# A minibinder against an alphaproteobacterial dehydratase

The surface covered on this dehydratase from Alphaproteobacteria consisted of a largely nonpolar helical face, neighbouring strands and short loops. The binder was an 82-residue miniprotein. All structures and binding effects described here came from computational prediction, not laboratory measurement.

Target sequence: MPLEVGTTLPLRRIDFVNPDTMRVWAPILADPNPIHLDRDAVRAKGLGDRRVNQGVISAAYVMDMLQASFAEGFIVSFSSRFIDNVYEGETVEASAKVTAIEQIGIMVNITCDFVLTSIERGSVLIGNAVVSLPSSAFSTN

Starting binder: GLLSEEVRDSLRDELSKISKDDLDDDFVVVPLPLPKPIPFEDLREVVREIKAILKERFGDDSLSVLVREGPPGIAQAVIGPV

This is the structural model for those sequences.
Amino acid sequence: MPLEVGTTLPLRRIDFVNPDTMRVWAPILADPNPIHLDRDAVRAKGLGDRRVNQGVISAAYVMDMLQASFAEGFIVSFSSRFIDNVYEGETVEASAKVTAIEQIGIMVNITCDFVLTSIERGSVLIGNAVVSLPSSAFSTN
Amino acid sequence: GLLSEEVRDSLRDELSKISKDDLDDDFVVVPLPLPKPIPFEDLREVVREIKAILKERFGDDSLSVLVREGPPGIAQAVIGPV
């Protein structure tokens, strides 16, 4: 699998940020913030009428995109900054570009710049990640 | 079901590799030494155990913890800011 700096990875689209997923995951994540489940709490904070996705779930959209491109890889670094909330009902897309490739012993580290974009509102999460793969996952020719 | 003592010790070993600085602005991804895919109903117990270990080490119980599938055969914990 030839890979080089500048490669854009296949994007991952989430057609509908589902509030039922937020409800199911809330007790599992043990995240008590009411803005994930209660629109009145969202309104009270001046954030509009839509429930806010859990940040770790939004980050996982990006991680899923990386894992799909690097099936044998392990995400060893994930540095991110939320620009805005992700709201229920939105369409979001995760995308990334390879910015560095470094061989370290039997492993190859792939650095990517990523963005999670709301189709409605623009970038909502940005950052970089390092995915570590065995050298055997790449063509050595 | 409840985690075995052996698995709990292995979780402590993996989580001991995390530094406080790793957690300030980033998500840390940690391999989980679990023998099988985790049934959905057991995820809550795994997350609670990880949070308890992190609270013991760092005194911080405000971290988000998500358990997800990583490479084939390896689960992972995603740990970071709420």

Changes were always made in the binder, and each variant was compared with the baseline, the best design up to that point.

## L to V at position 43, K to F at 51, G to E at 70

These changes seemed to hurt predicted binding and were dropped. Binder L43 had rested on target W25, K51 had hydrogen-bonded to the backbone of target L29 and A30, and G70 had grazed target Q67. Phenylalanine cannot donate such bonds, but without a reliable pose the cause remained uncertain.

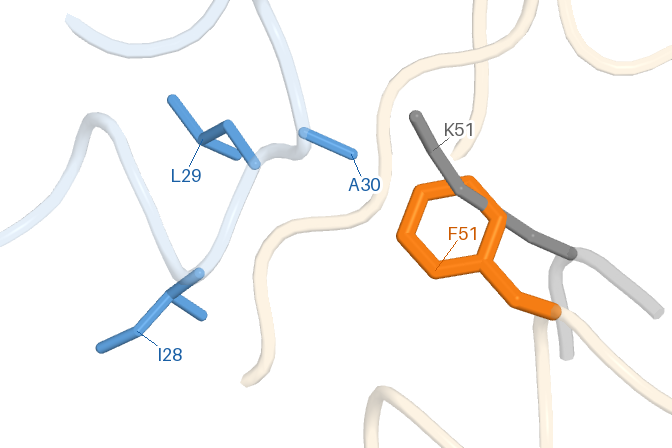
K to F at position 51 near target I28, L29 and A30, with the old side chain gray, the new orange and the target blue. These views use one predicted model apiece and draw its polar contacts as dashes; the discussion ignores those that don't recur across predictions.

## F to D at position 27

This variant was expected to bind more weakly and was discarded. The binder's ring had nestled among target V56, A59, F78 and F82. Aspartate gave no dependable pose, probably because a short, charged group suits that oily pocket poorly.

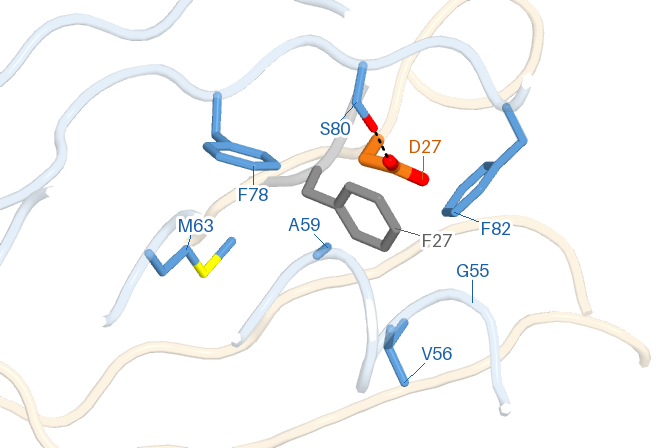
F to D at position 27 among target V56, A59, F78 and F82.

## D to K at position 25, D to N at 26, F to M at 27

This combination left predicted binding about level and was not adopted. Methionine still reached target V56, F78 and F82, suggesting that the pocket accepted another nonpolar group. Hydrogen bonds to target F78 and S79 disappeared, and binder K25 and N26 only skimmed the surface.

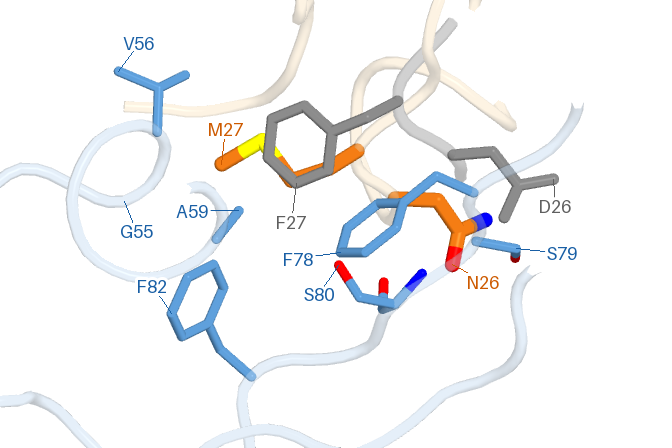
F to M at position 27 and D to N at 26, near target V56, F78, S79 and F82.

## R to Q at position 44

Affinity was estimated to be higher, and this variant became the baseline. Like arginine, glutamine lay against target P27 and I28, but it added a hydrogen bond to the P27 backbone. The shorter, neutral side chain may have fitted this helix better.

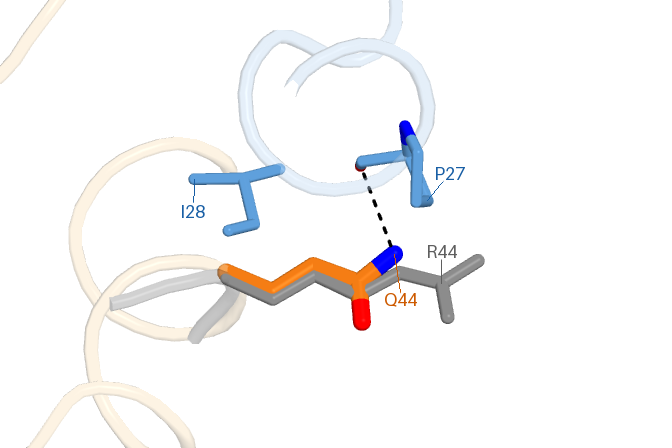
R to Q at position 44 beside target P27 and I28.

## D to N at position 26

The change appeared to harm predicted binding and was set aside. Asparagine kept aspartate's hydrogen bond to target S79 and added one to the S80 backbone, while binder V47 lost touch with target L29. An extra bond did not guarantee a gain.

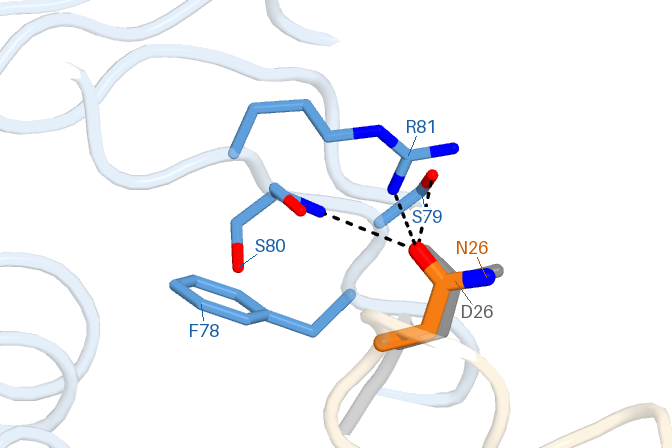
D to N at position 26 beside target S79 and S80.

## K to L at position 20, D to N at 26, L to Y at 63

This variant was expected to bind more strongly, and all three changes were kept. Binder N26 behaved as before, and V82 gained contact with target D31. Positions 20 and 63 made no lasting target contact, yet since N26 alone had done worse, one or both presumably helped indirectly.

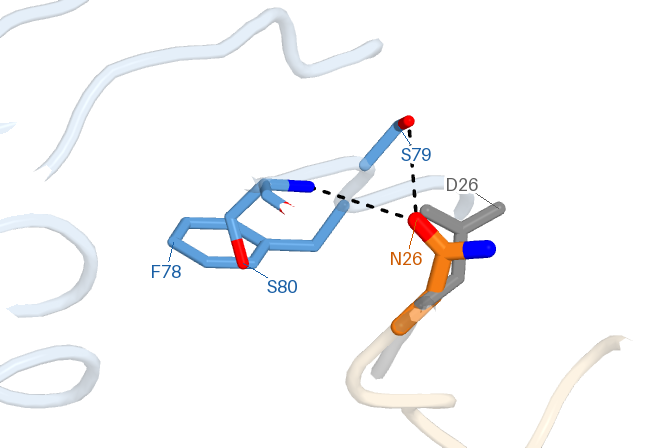
D to N at position 26 near target F78, S79 and S80.

## V to L at position 29, L to F at 66

This pair merited attention because it sharply impaired predicted binding, and it was rejected. Binder residue 29 moved from target F74 to M63 and I75. Binder F66 retained target W25, L29 and V56 and added A60, but binder N26 lost its bond to target S80. The extra bulk may have shifted the fit.

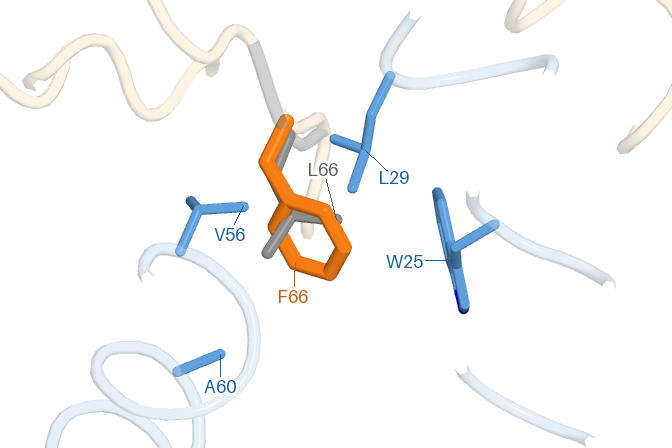
L to F at position 66 among target W25, L29, V56 and A60.

## N to G at position 26, K to R at 55, R to F at 68

Estimated affinity fell far below the baseline, which stood. No credible pose emerged. The changes removed the side chain that bonded to target S79 and S80, and the charge that paired with target D64. Either loss could have mattered, while binder K55 had made no regular contact.

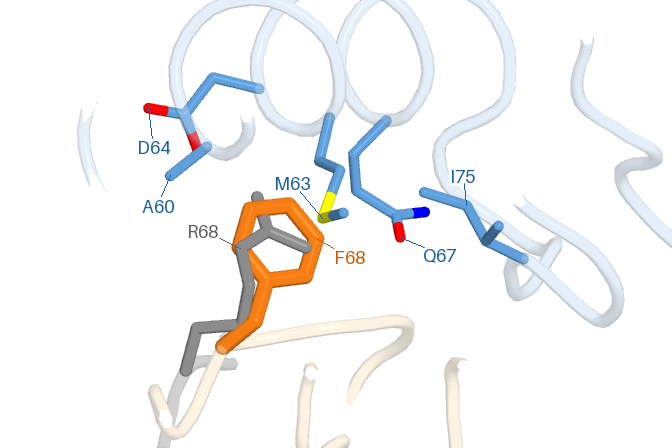
R to F at position 68 near target M63, D64 and Q67.

## R to N at position 68, P to N at 72, V to L at 78

These changes seemed very damaging to predicted binding and were abandoned. The pose was again uncertain. Asparagine could not replace the salt bridge to target D64, and leucine may have crowded target V56 and M63, where valine had sat. Binder P72 had only brushed target A71.

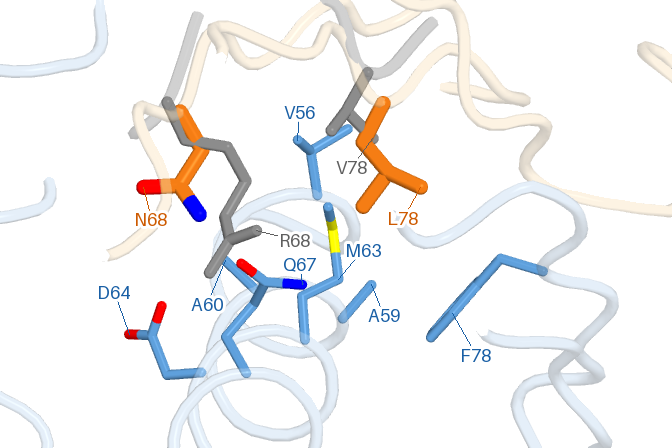
V to L at position 78 and R to N at 68, near target V56, M63 and D64.

## Q to I at position 44, S to W at 64

Much weaker binding was expected, so neither change was kept. The complex could not be placed reliably. Isoleucine lacked glutamine's polar tip beside target P27, and tryptophan may have overfilled the space that serine had occupied against target V56.

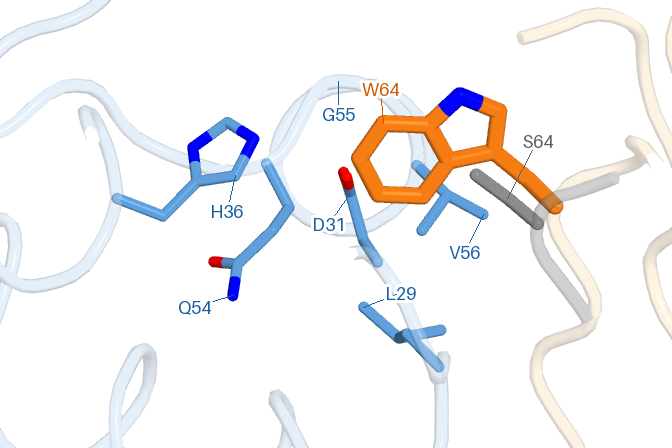
S to W at position 64 near target L29, D31 and V56.

## A to V at position 77

This change deserved notice because it improved predicted binding, and it was carried forward. Neither residue consistently touched the target, but binder L66 gained contact with target I57, and binder Q76 hydrogen-bonded to target Q67. Valine favors strands and may have steadied this one.

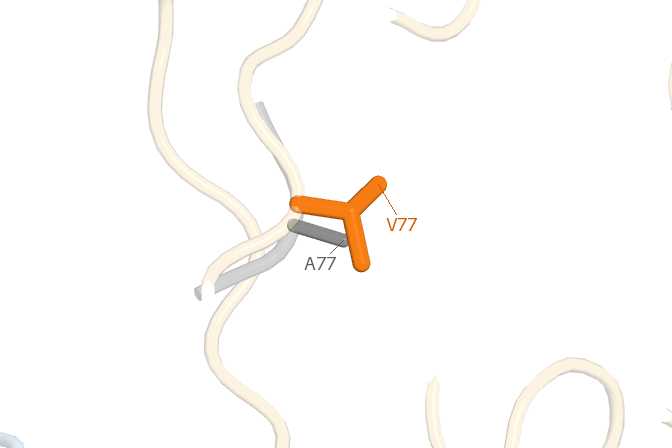
A to V at position 77, with no target residue close enough to draw.

## E to A at position 6, V to I at 82

Estimated affinity rose, making this the baseline. Position 6 stayed off the interface, and isoleucine touched target D31 less than valine had. Binder V78 left target V56, but binder D25 now packed against target R81 and hydrogen-bonded to S80 and F82. That grip might explain the gain, though neither change could be credited alone.

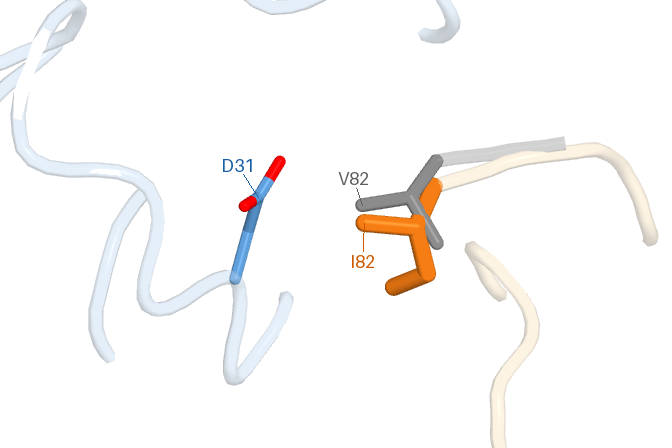
V to I at position 82 beside target D31.

## G to P at position 70

Proline appeared to hurt predicted binding severely and was discarded. It pressed on target Q67, which glycine had only grazed, but binder D25 lost its hold on target S80, R81 and F82. Proline's constrained backbone may have distorted the strand and moved the binder.

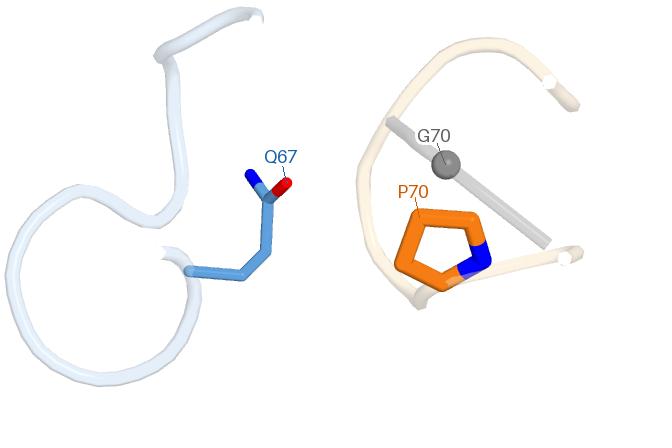
G to P at position 70 beside target Q67, with the old binder overlaid on the new pose.

## V to T at position 29, P to K at 31, L to F at 43

This variant was expected to bind far more weakly and was dropped. Binder residues 29 and 31 still met target F74, residue 43 still met target W25, and threonine added a bond to the target's I75 backbone. Binder D25 again let go, for reasons the local contacts did not reveal.

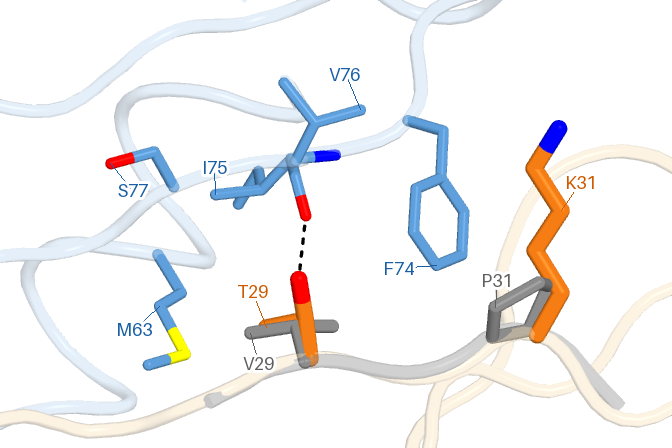
V to T at position 29 and P to K at 31, near target F74 and I75.

## Q to E at position 76

This small change was instructive because it weakened predicted binding, and it was not kept. Glutamate preserved contacts with target F74 and I75 but lost the hydrogen bond to Q67, perhaps because it lacks glutamine's donor group. Binder D25 also slipped from target R81 and F82.

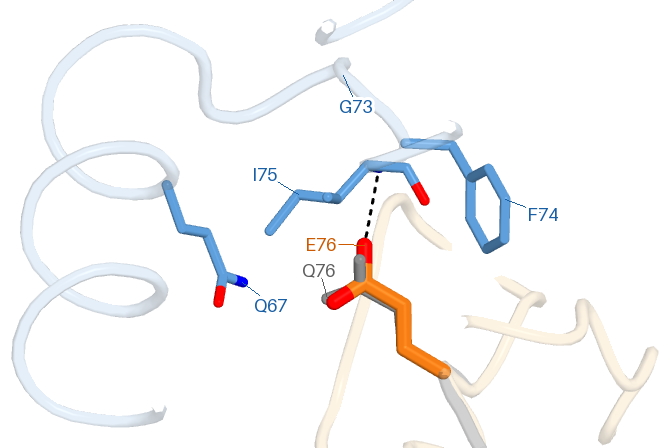
Q to E at position 76 near target Q67, F74 and I75.

## R to E at position 57

Affinity was estimated to exceed the baseline's, and the change was adopted. Neither side chain held any contact with the target, so the interface did not explain the gain.

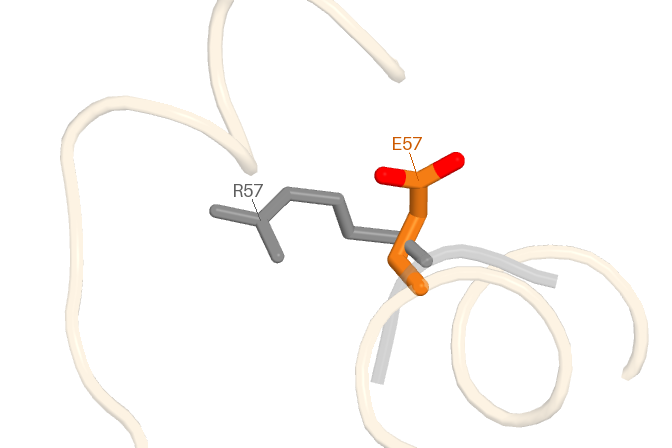
R to E at position 57, with no target residue within drawing range.

## N to T at position 26, Q to R at 76

These changes seemed to reduce predicted binding and were rejected. Threonine bonded to the backbone of target F78 instead of S80. Arginine traded hydrogen bonds with target Q67 and I75 for a salt bridge to D64, while binder R68 lost contact with target M63. The two arginines may have competed for that patch.

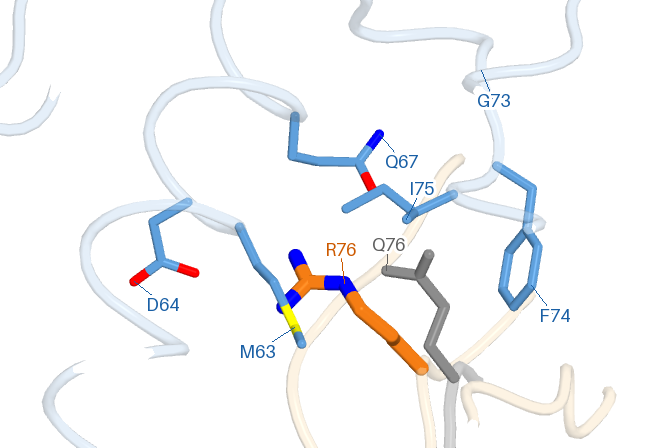
Q to R at position 76 near target M63, D64, Q67 and I75.

## What the target favored

The best design was the variant that introduced E57. It also carried binder A6, L20, N26, Q44, Y63, V77 and I82, and was predicted to bind far better than the starting design.

Final binder: GLLSEAVRDSLRDELSKISLDDLDDNFVVVPLPLPKPIPFEDLQEVVREIKAILKEEFGDDSYSVLVREGPPGIAQVVIGPI

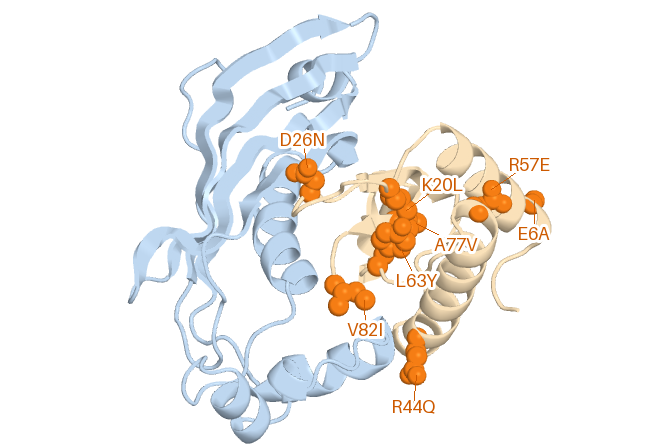
The final complex, with the target pale blue, the binder pale orange and the changed side chains as orange spheres.

The predictions favored a large nonpolar side chain at binder position 27, in the pocket lined by target V56, A59, M63, F78 and F82, with binder D25 and N26 holding the adjacent strand. Binder V29, P31, P71 and I74 covered target F74, while binder F40, L43 and L66 supplied nonpolar packing around target V24, W25 and I28.

Among polar contacts, the predictions favored arginine at position 68 for target D64 and glutamine at 76 for target Q67. Glutamine also suited position 44, although its bond to target P27 was absent from the final model. Some gains came from residues off the interface, notably binder V77 and E57.

The clearest changes to avoid were aspartate at 27, proline at 70 and glutamate at 76. Extra bulk at 64, 66 or 78 and replacement of binder R68 also looked unfavorable, but were tried only alongside other changes.